# Side-chain edits in a nanobody designed against an Akkermansia hydrolase

The target was a HAD-IA family hydrolase from an unclassified Akkermansia.

Target sequence: MTAFRQLYALFESGGLRSEEFISRGMEITNFQGSADEFSFRWCDIFAPIHPMHDFCAWMKERSVRLVLFSNTNPLHEEEIRKSAFYRFFDNVVYSYVVGEMKPGDGMYEYAVSGLKLDPAETLYVDDLAENILTGKVFGFRSYRFDPMRVEQNVEELKSIFGV

Starting nanobody, numbered sequentially along the chain: DVQLVESGGGLVQPGGSLRLSCAYSGSTSNVFRVDWYRQAPGKERELVAGIRISRTNYADSTNYADSVKGRFTISRDSAKNTVYLQMNSLKPEDTAVYYCNAADRRRGVINLYWGQGTQVTVSS

A model of the two together, with the target as the first chain:
């Protein structure tokens, strides 16, 4: 799996086309099936999180600018666009488009410069401690999200907006 | 900045056809993708069809949700900054507000733009 982890990192930093990822991933894992079956199983890991969807709607009612800031790849991006919450985002910053992954500085530099963000007026939410650390270094007001405590996290985040 | 205007919605009987248009204007030179979404009453917004705009002389790339494949066709007029959704063999379950979504890309950042929507009602 070390070889697959390296392939995945390359795919998520924009170094591979989807077809190359599928072909090389099937080889490395000895996948017994078609390329379409591999691609389906790769994409079938995404599930909706309803409290987060409602929180995004709540923020848009208050005219909050929403940016989807994600380490992702072209195959998962297709699933993201099918998600019910996708419509709430004004901008997206994806690792495979930038060519670097979080917590690398490039993701944050491109978000700040490309979207003209003021980090001091931007709330940064991420579930990984190393990403939150980098966000704080860039001056973002940062909140570490716990996916196992979505409703509690949403209530805490709402209180930041004074509700 | 990109502005989107949807048109072509209306009331149609089951089995009928409609053609929706999404005209995008403003700073359009970096628009690389236009998608159609729909939202039925009480349902979440869902992706229906998409077109990735080719910067070459070759055809654009298209994709479709399974529920509309074979009945809907997305296309683009390259001269007019307009994307069409041809909807044939319409069913009551196609009743929804239809939205277009455009994406442009600038230095690793993707900006998203939404239209206001156009109502499609399929009813006898």
């Amino acid at each position: 799996m070390t070889a697959f982890r390296q392939l995945y990192a390359l795919f998520e930093s924009g170094g591979l086309r989807s077809e190359e990822f599928i072909s090389r991933g099937m080889e490395i894992t000895n996948f017994q099936g078609s390329a379409d079956e591999f691609s389906f199983r790769w994409c079938d890991i995404f599930a909706p999180i309803h409290p987060m969807h409602d929180f995004c709607a709540w923020m848009k009612e208050r005219s909050v600018r929403l940016v989807l800031f994600s380490n992702t790849n072209p195959l998962h991006e297709e699933e993201i666009r099918k998600s019910a919450f996708y419509r709430f985002f004004d901008n997206v910053v994806y690792s495979y488009v930038v060519g670097e992954m979080k917590p690398g500085d490039g993701m944050y530099e491109y978000a700040v410069s490309g979207l003209k963000l003021d980090p001091a007026e931007t709330l940064y939410v991420d579930d990984l401690a190393e990403n939150i650390l980098t966000g704080k270094v860039f001056g973002f007001r940062s909140y570490r999200f716990d996916p196992m405590r979505v409703e509690q996290n949403v209530e805490e985040l709402k209180s930041i907006f004074g509700v | 900045d990109v502005q989107l205007v949807e048109s072509g919605g209306g009331l149609v009987q089951p089995g009928g056809s409609l053609r929706l248009s999404c005209a995008y204007s403003g700073s359009t030179s970096n628009v690389f993708r236009v998608d159609w979404y729909r939202q039925a009453p009480g349902k979440e917004r869902e992706l229906v069809a998409g077109i990735r705009i080719s910067r070459t002389n070759y055809a654009d790339s298209t994709n479709y949700a399974d529920s509309v494949k074979g009945r809907f066709t997305i296309s683009r007029d390259s001269a007019k900054n307009t994307v069409y959704l041809q909807m044939n063999s319409l069913k009551p379950e196609d009743t929804a507000v239809y939205y277009c979504n455009a994406a442009d890309r600038r230095r690793g950042v993707i900006n998203l733009y939404w239209g206001q929507g156009t109502q499609v009602t399929v009813s006898s």

All complexes were modelled and all outcomes predicted from them; nothing was measured.

## 1. I110V

The first edit shortened I110 in the binder's CDR3, which lay against target V92 and shared a backbone hydrogen bond with it. Predicted binding was much weaker than for the starting design, which remained the incumbent. The variant could not be placed reliably on the target. Since valine keeps the same backbone groups, the loss probably reflected packing supplied by isoleucine's extra carbon.

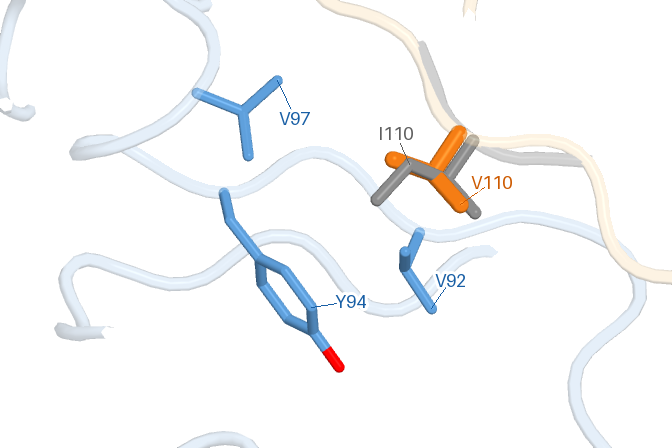
I110V near target V92, Y94 and V97, with the old side chain gray, the new one orange and target residues blue. Here and below, any dashes link polar atoms that lie close in one sampled model; the text goes by what most predictions agree on, which may be fewer bonds.

## 2. D35R

Binder D35, in CDR1, formed a salt bridge with target R81, and this edit reversed its charge. The variant underperformed badly in silico. No dependable binding mode emerged, plausibly because an attractive pair had become two mutually repelling arginines.

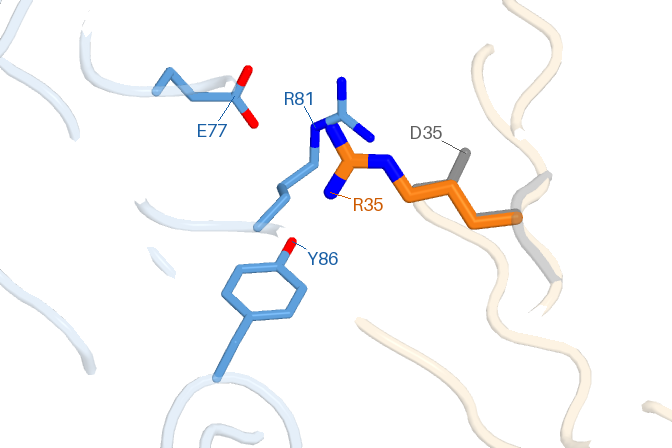
D35R laid onto the incumbent's pose, with target E77, R81 and Y86.

## 3. L112P

Proline replaced CDR3 residue L112, which touched target Y86 and D90 and hydrogen-bonded to D90 backbone to backbone. By the score, the result was far inferior. Its placement was uncertain. Proline lacks an amide hydrogen and restricts the chain, so it may have disrupted the backbone pairing as well as leucine's packing.

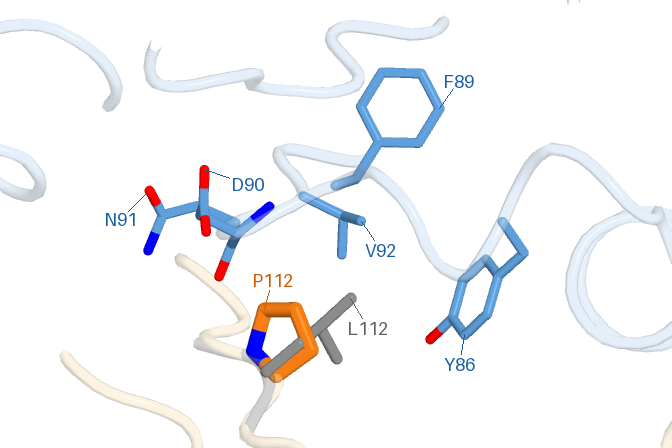
L112P superimposed on the incumbent's pose, near target Y86, F89 and D90.

## 4. I110K

Binder I110, the partner of target V92, was next changed to lysine. This variant was expected to be a much weaker binder. Its contacts could not be assigned, but a flexible, charged side chain seemed a poor match for a nonpolar spot where even valine had fallen short.

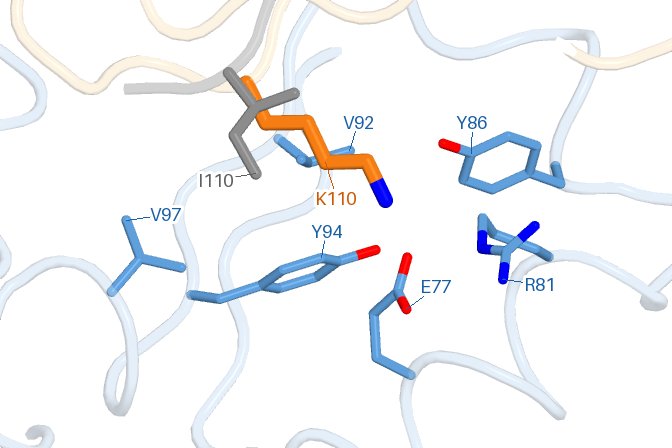
I110K laid onto the incumbent's pose, with target residues including R81, V92 and Y94.

## 5. D35E

Glutamate lengthened binder D35 by one methylene while keeping the charge that paired with target R81. Predicted binding was weaker, though the drop was smaller than with arginine. The model gave no trustworthy pose. Negative charge alone was apparently insufficient, and the reach of the carboxylate probably mattered too.

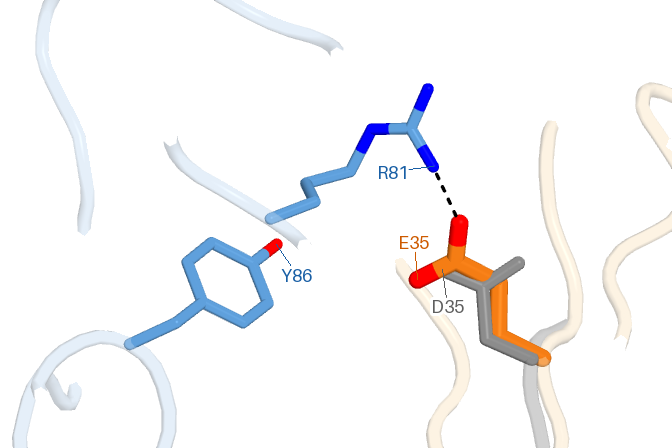
D35E beside target R81 and Y86.

## 6. R33Y

Tyrosine replaced CDR1 residue R33, which formed a salt bridge with target E77, hydrogen-bonded to target Y86 and rested against target R81 despite their like charges. The variant fell far behind the incumbent in silico. Its interface was unresolved; a neutral, rigid ring presumably could not substitute for the ion pair.

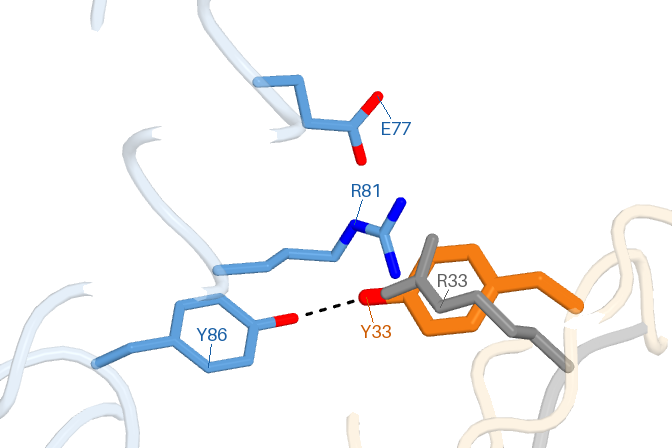
R33Y among target E77, R81 and Y86.

## 7. R33K

Lysine preserved the positive charge with which binder R33 engaged target E77. Predicted binding was much weaker. No reliable complex was obtained, suggesting that the site depended on arginine's flat guanidinium group, which can donate hydrogen bonds in several directions and stack against another arginine.

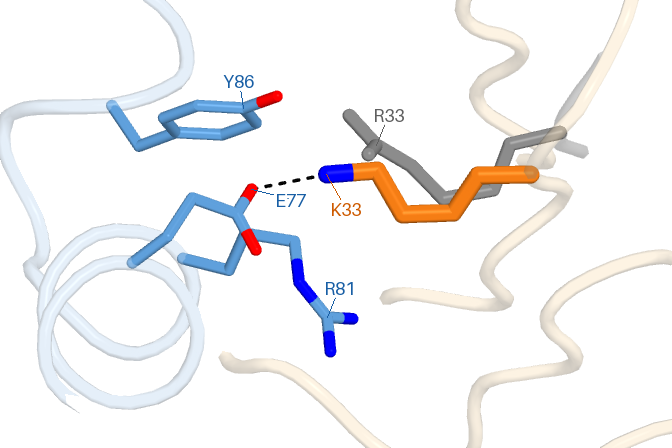
R33K with target E77, R81 and Y86.

## 8. D35P

Proline took the place of binder D35, the salt-bridge partner of target R81. The variant was far inferior by the score. It had no well-defined position on the target. Losing the carboxylate was a likely cause, and proline may also have distorted the local backbone.

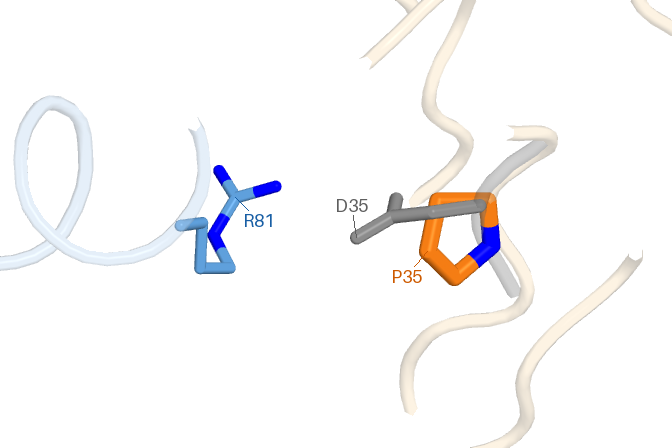
D35P superimposed on the incumbent's pose, beside target R81.

## 9. G108H

Histidine added a side chain at CDR3 residue G108, which only grazed target V93, V97, V98 and Y110. The variant outperformed the starting design in silico and became the incumbent. H108 settled against target Y110, and its ring probably covered surface that glycine had left open. Binder R107 also came near target K116, a like-charge approach that did not cancel the gain.

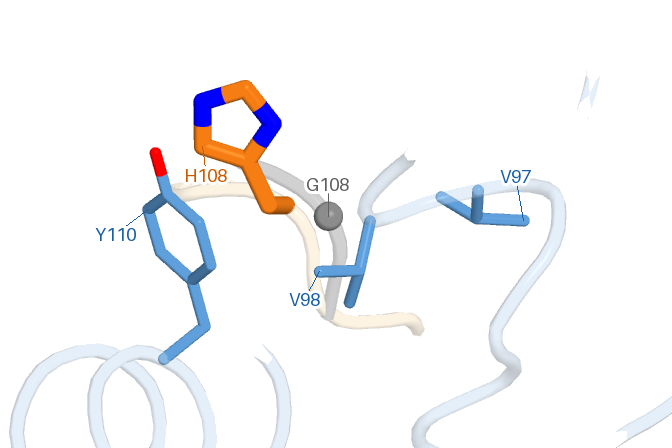
G108H beside target V97, V98 and Y110.

## 10. R52M

With G108H in place, methionine replaced CDR2 residue R52, which formed a salt bridge with target E77 but also sat near the positive target R81. The variant was superior by the score, and the edit was kept. M52 made no persistent contact with the target. The benefit may therefore have come from relieving crowded positive charge around target R81, outweighing a salt bridge to a residue that binder R33 already engaged.

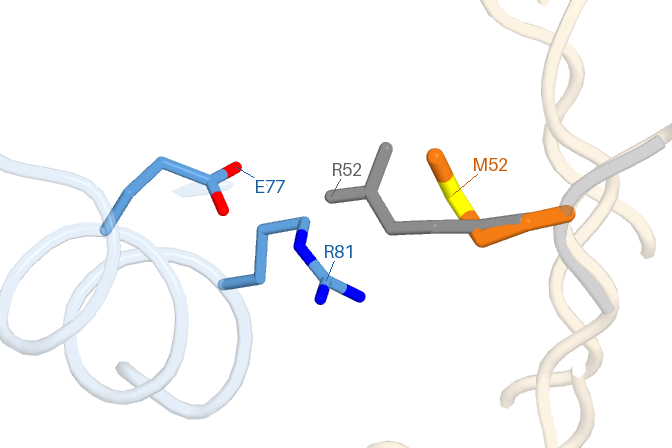
R52M with target E77 and R81.

## 11. L112R

In the G108H/R52M incumbent, arginine replaced binder L112, which lay against target Y86 and D90 and paired with the D90 backbone. The variant was expected to be a much weaker binder. Its binding mode was uncertain. Although an acidic residue lay nearby, the position seemed to favor leucine's nonpolar packing over a long, positive side chain.

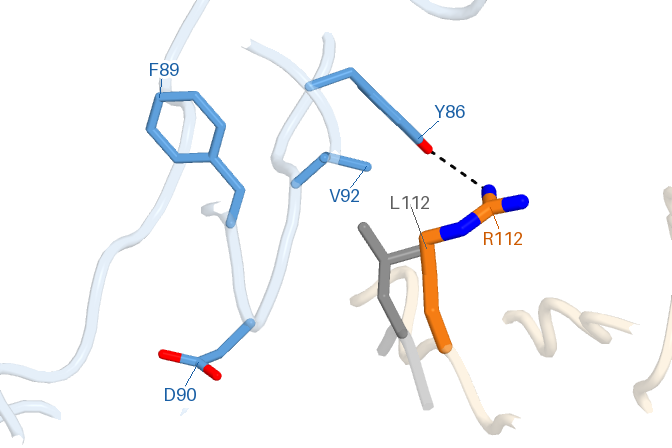
L112R near target Y86, F89, D90 and V92.

## 12. D35Y

This edit put an aromatic ring at binder D35, opposite its ionic partner, target R81. The variant underperformed the incumbent by a wide margin in silico. No contacts could be assigned with confidence. Tyrosine is neutral and bulky, and its result agreed with the other substitutions here in pointing to a need for a short acidic side chain.

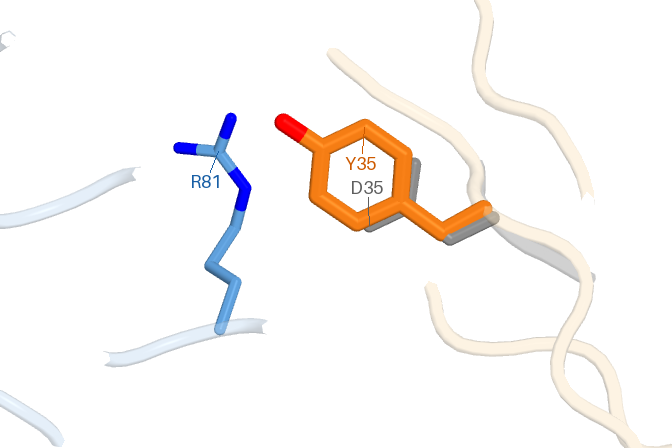
D35Y beside target R81.

## 13. R107I

Isoleucine replaced CDR3 residue R107, which rested on target G114. Predicted binding was far weaker. I107 lay against target Y110 instead, so a new nonpolar contact did not guarantee a gain. Arginine's reach toward G114 may have mattered, but the contacts did not explain the size of the loss.

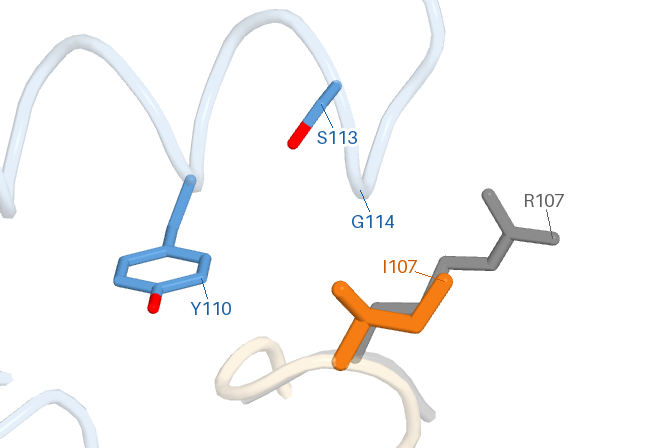
R107I with target Y110, S113 and G114.

## 14. N111F

Phenylalanine replaced CDR3 residue N111, which hydrogen-bonded to target N91. Predicted binding was stronger, and the variant became the incumbent. F111 gave up the hydrogen bond and leaned on target L115, while binder R107 gained a hydrogen bond to the backbone of target G114. Covering a leucine with an aromatic ring was probably worth more than a polar contact for which water could compete.

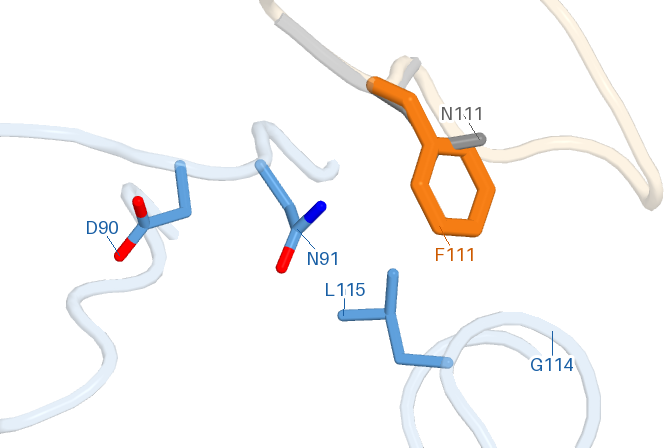
N111F among target D90, N91, G114 and L115.

## 15. R107Y

In the G108H/R52M/N111F incumbent, tyrosine replaced binder R107, which touched target G114, hydrogen-bonded to its backbone and lay near target K116. By the score, the variant was far inferior. It could not be positioned reliably. Any relief of repulsion from K116 was apparently outweighed by losing arginine's fit at the end of the target helix, consistent with the isoleucine result.

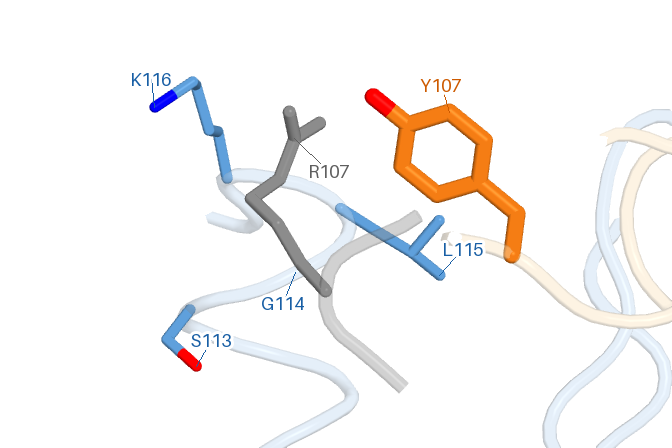
R107Y laid onto the incumbent's pose, with target S113, G114, L115 and K116.

## 16. L112E

Glutamate replaced binder L112, which contacted target Y86 and shared a backbone hydrogen bond with target D90. The variant underperformed severely in silico. Its interface was unresolved. Repulsion from D90 may have contributed, but since arginine and proline also fared poorly, loss of leucine's packing was the likelier common cause.

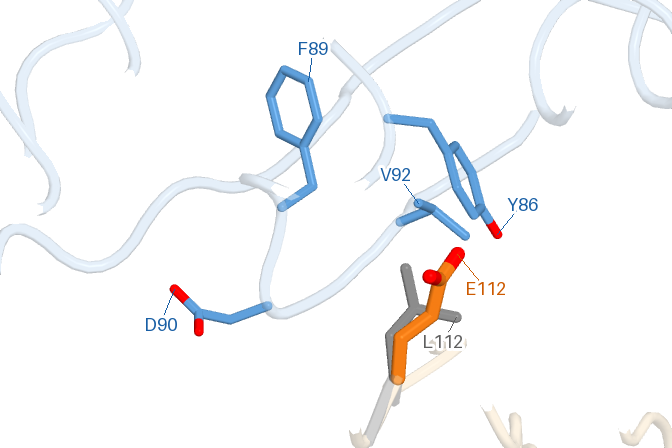
L112E superimposed on the incumbent's pose, near target Y86, F89, D90 and V92.

## The final design and what the predictions favor

The best design was R52M/G108H/N111F. It was expected to be a much stronger binder than the starting nanobody, although its interface was modelled with only moderate confidence.

Final sequence: DVQLVESGGGLVQPGGSLRLSCAYSGSTSNVFRVDWYRQAPGKERELVAGIMISRTNYADSTNYADSVKGRFTISRDSAKNTVYLQMNSLKPEDTAVYYCNAADRRRHVIFLYWGQGTQVTVSS

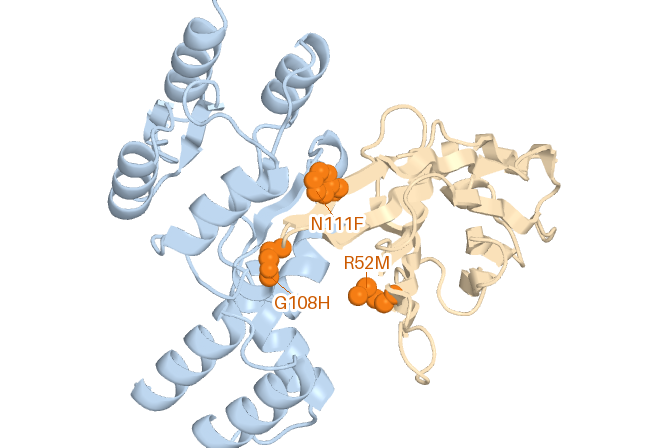
The final complex, with the target pale blue, the binder pale orange and the R52M/G108H/N111F side chains as orange spheres.

The predictions favor a binder that combines precise charge pairs with a closely packed CDR3. In CDR1, they call for arginine at 33, facing target E77 and Y86, and aspartate at 35, facing target R81. In CDR3, they favor isoleucine at 110 and leucine at 112, whose backbones pair with target V92 and D90 while their side chains cover target V92, Y94 and Y86. Around this core, they reward rings at binder positions 108 and 111, against target Y110 and L115, and arginine at 107, against target G114. Binder framework residues Y37, E44, R45, L47 and W114 also met the target, as did CDR3 residues R105 and V109, but none was varied.

The predictions disfavor charge at binder positions 110 and 112, proline at 35 and 112, and isoleucine or tyrosine at 107. At binder position 52, near target R81, they prefer neutral methionine to arginine. They also argue against treating similar residues as interchangeable in the core, since R33K, D35E and I110V all weakened predicted binding.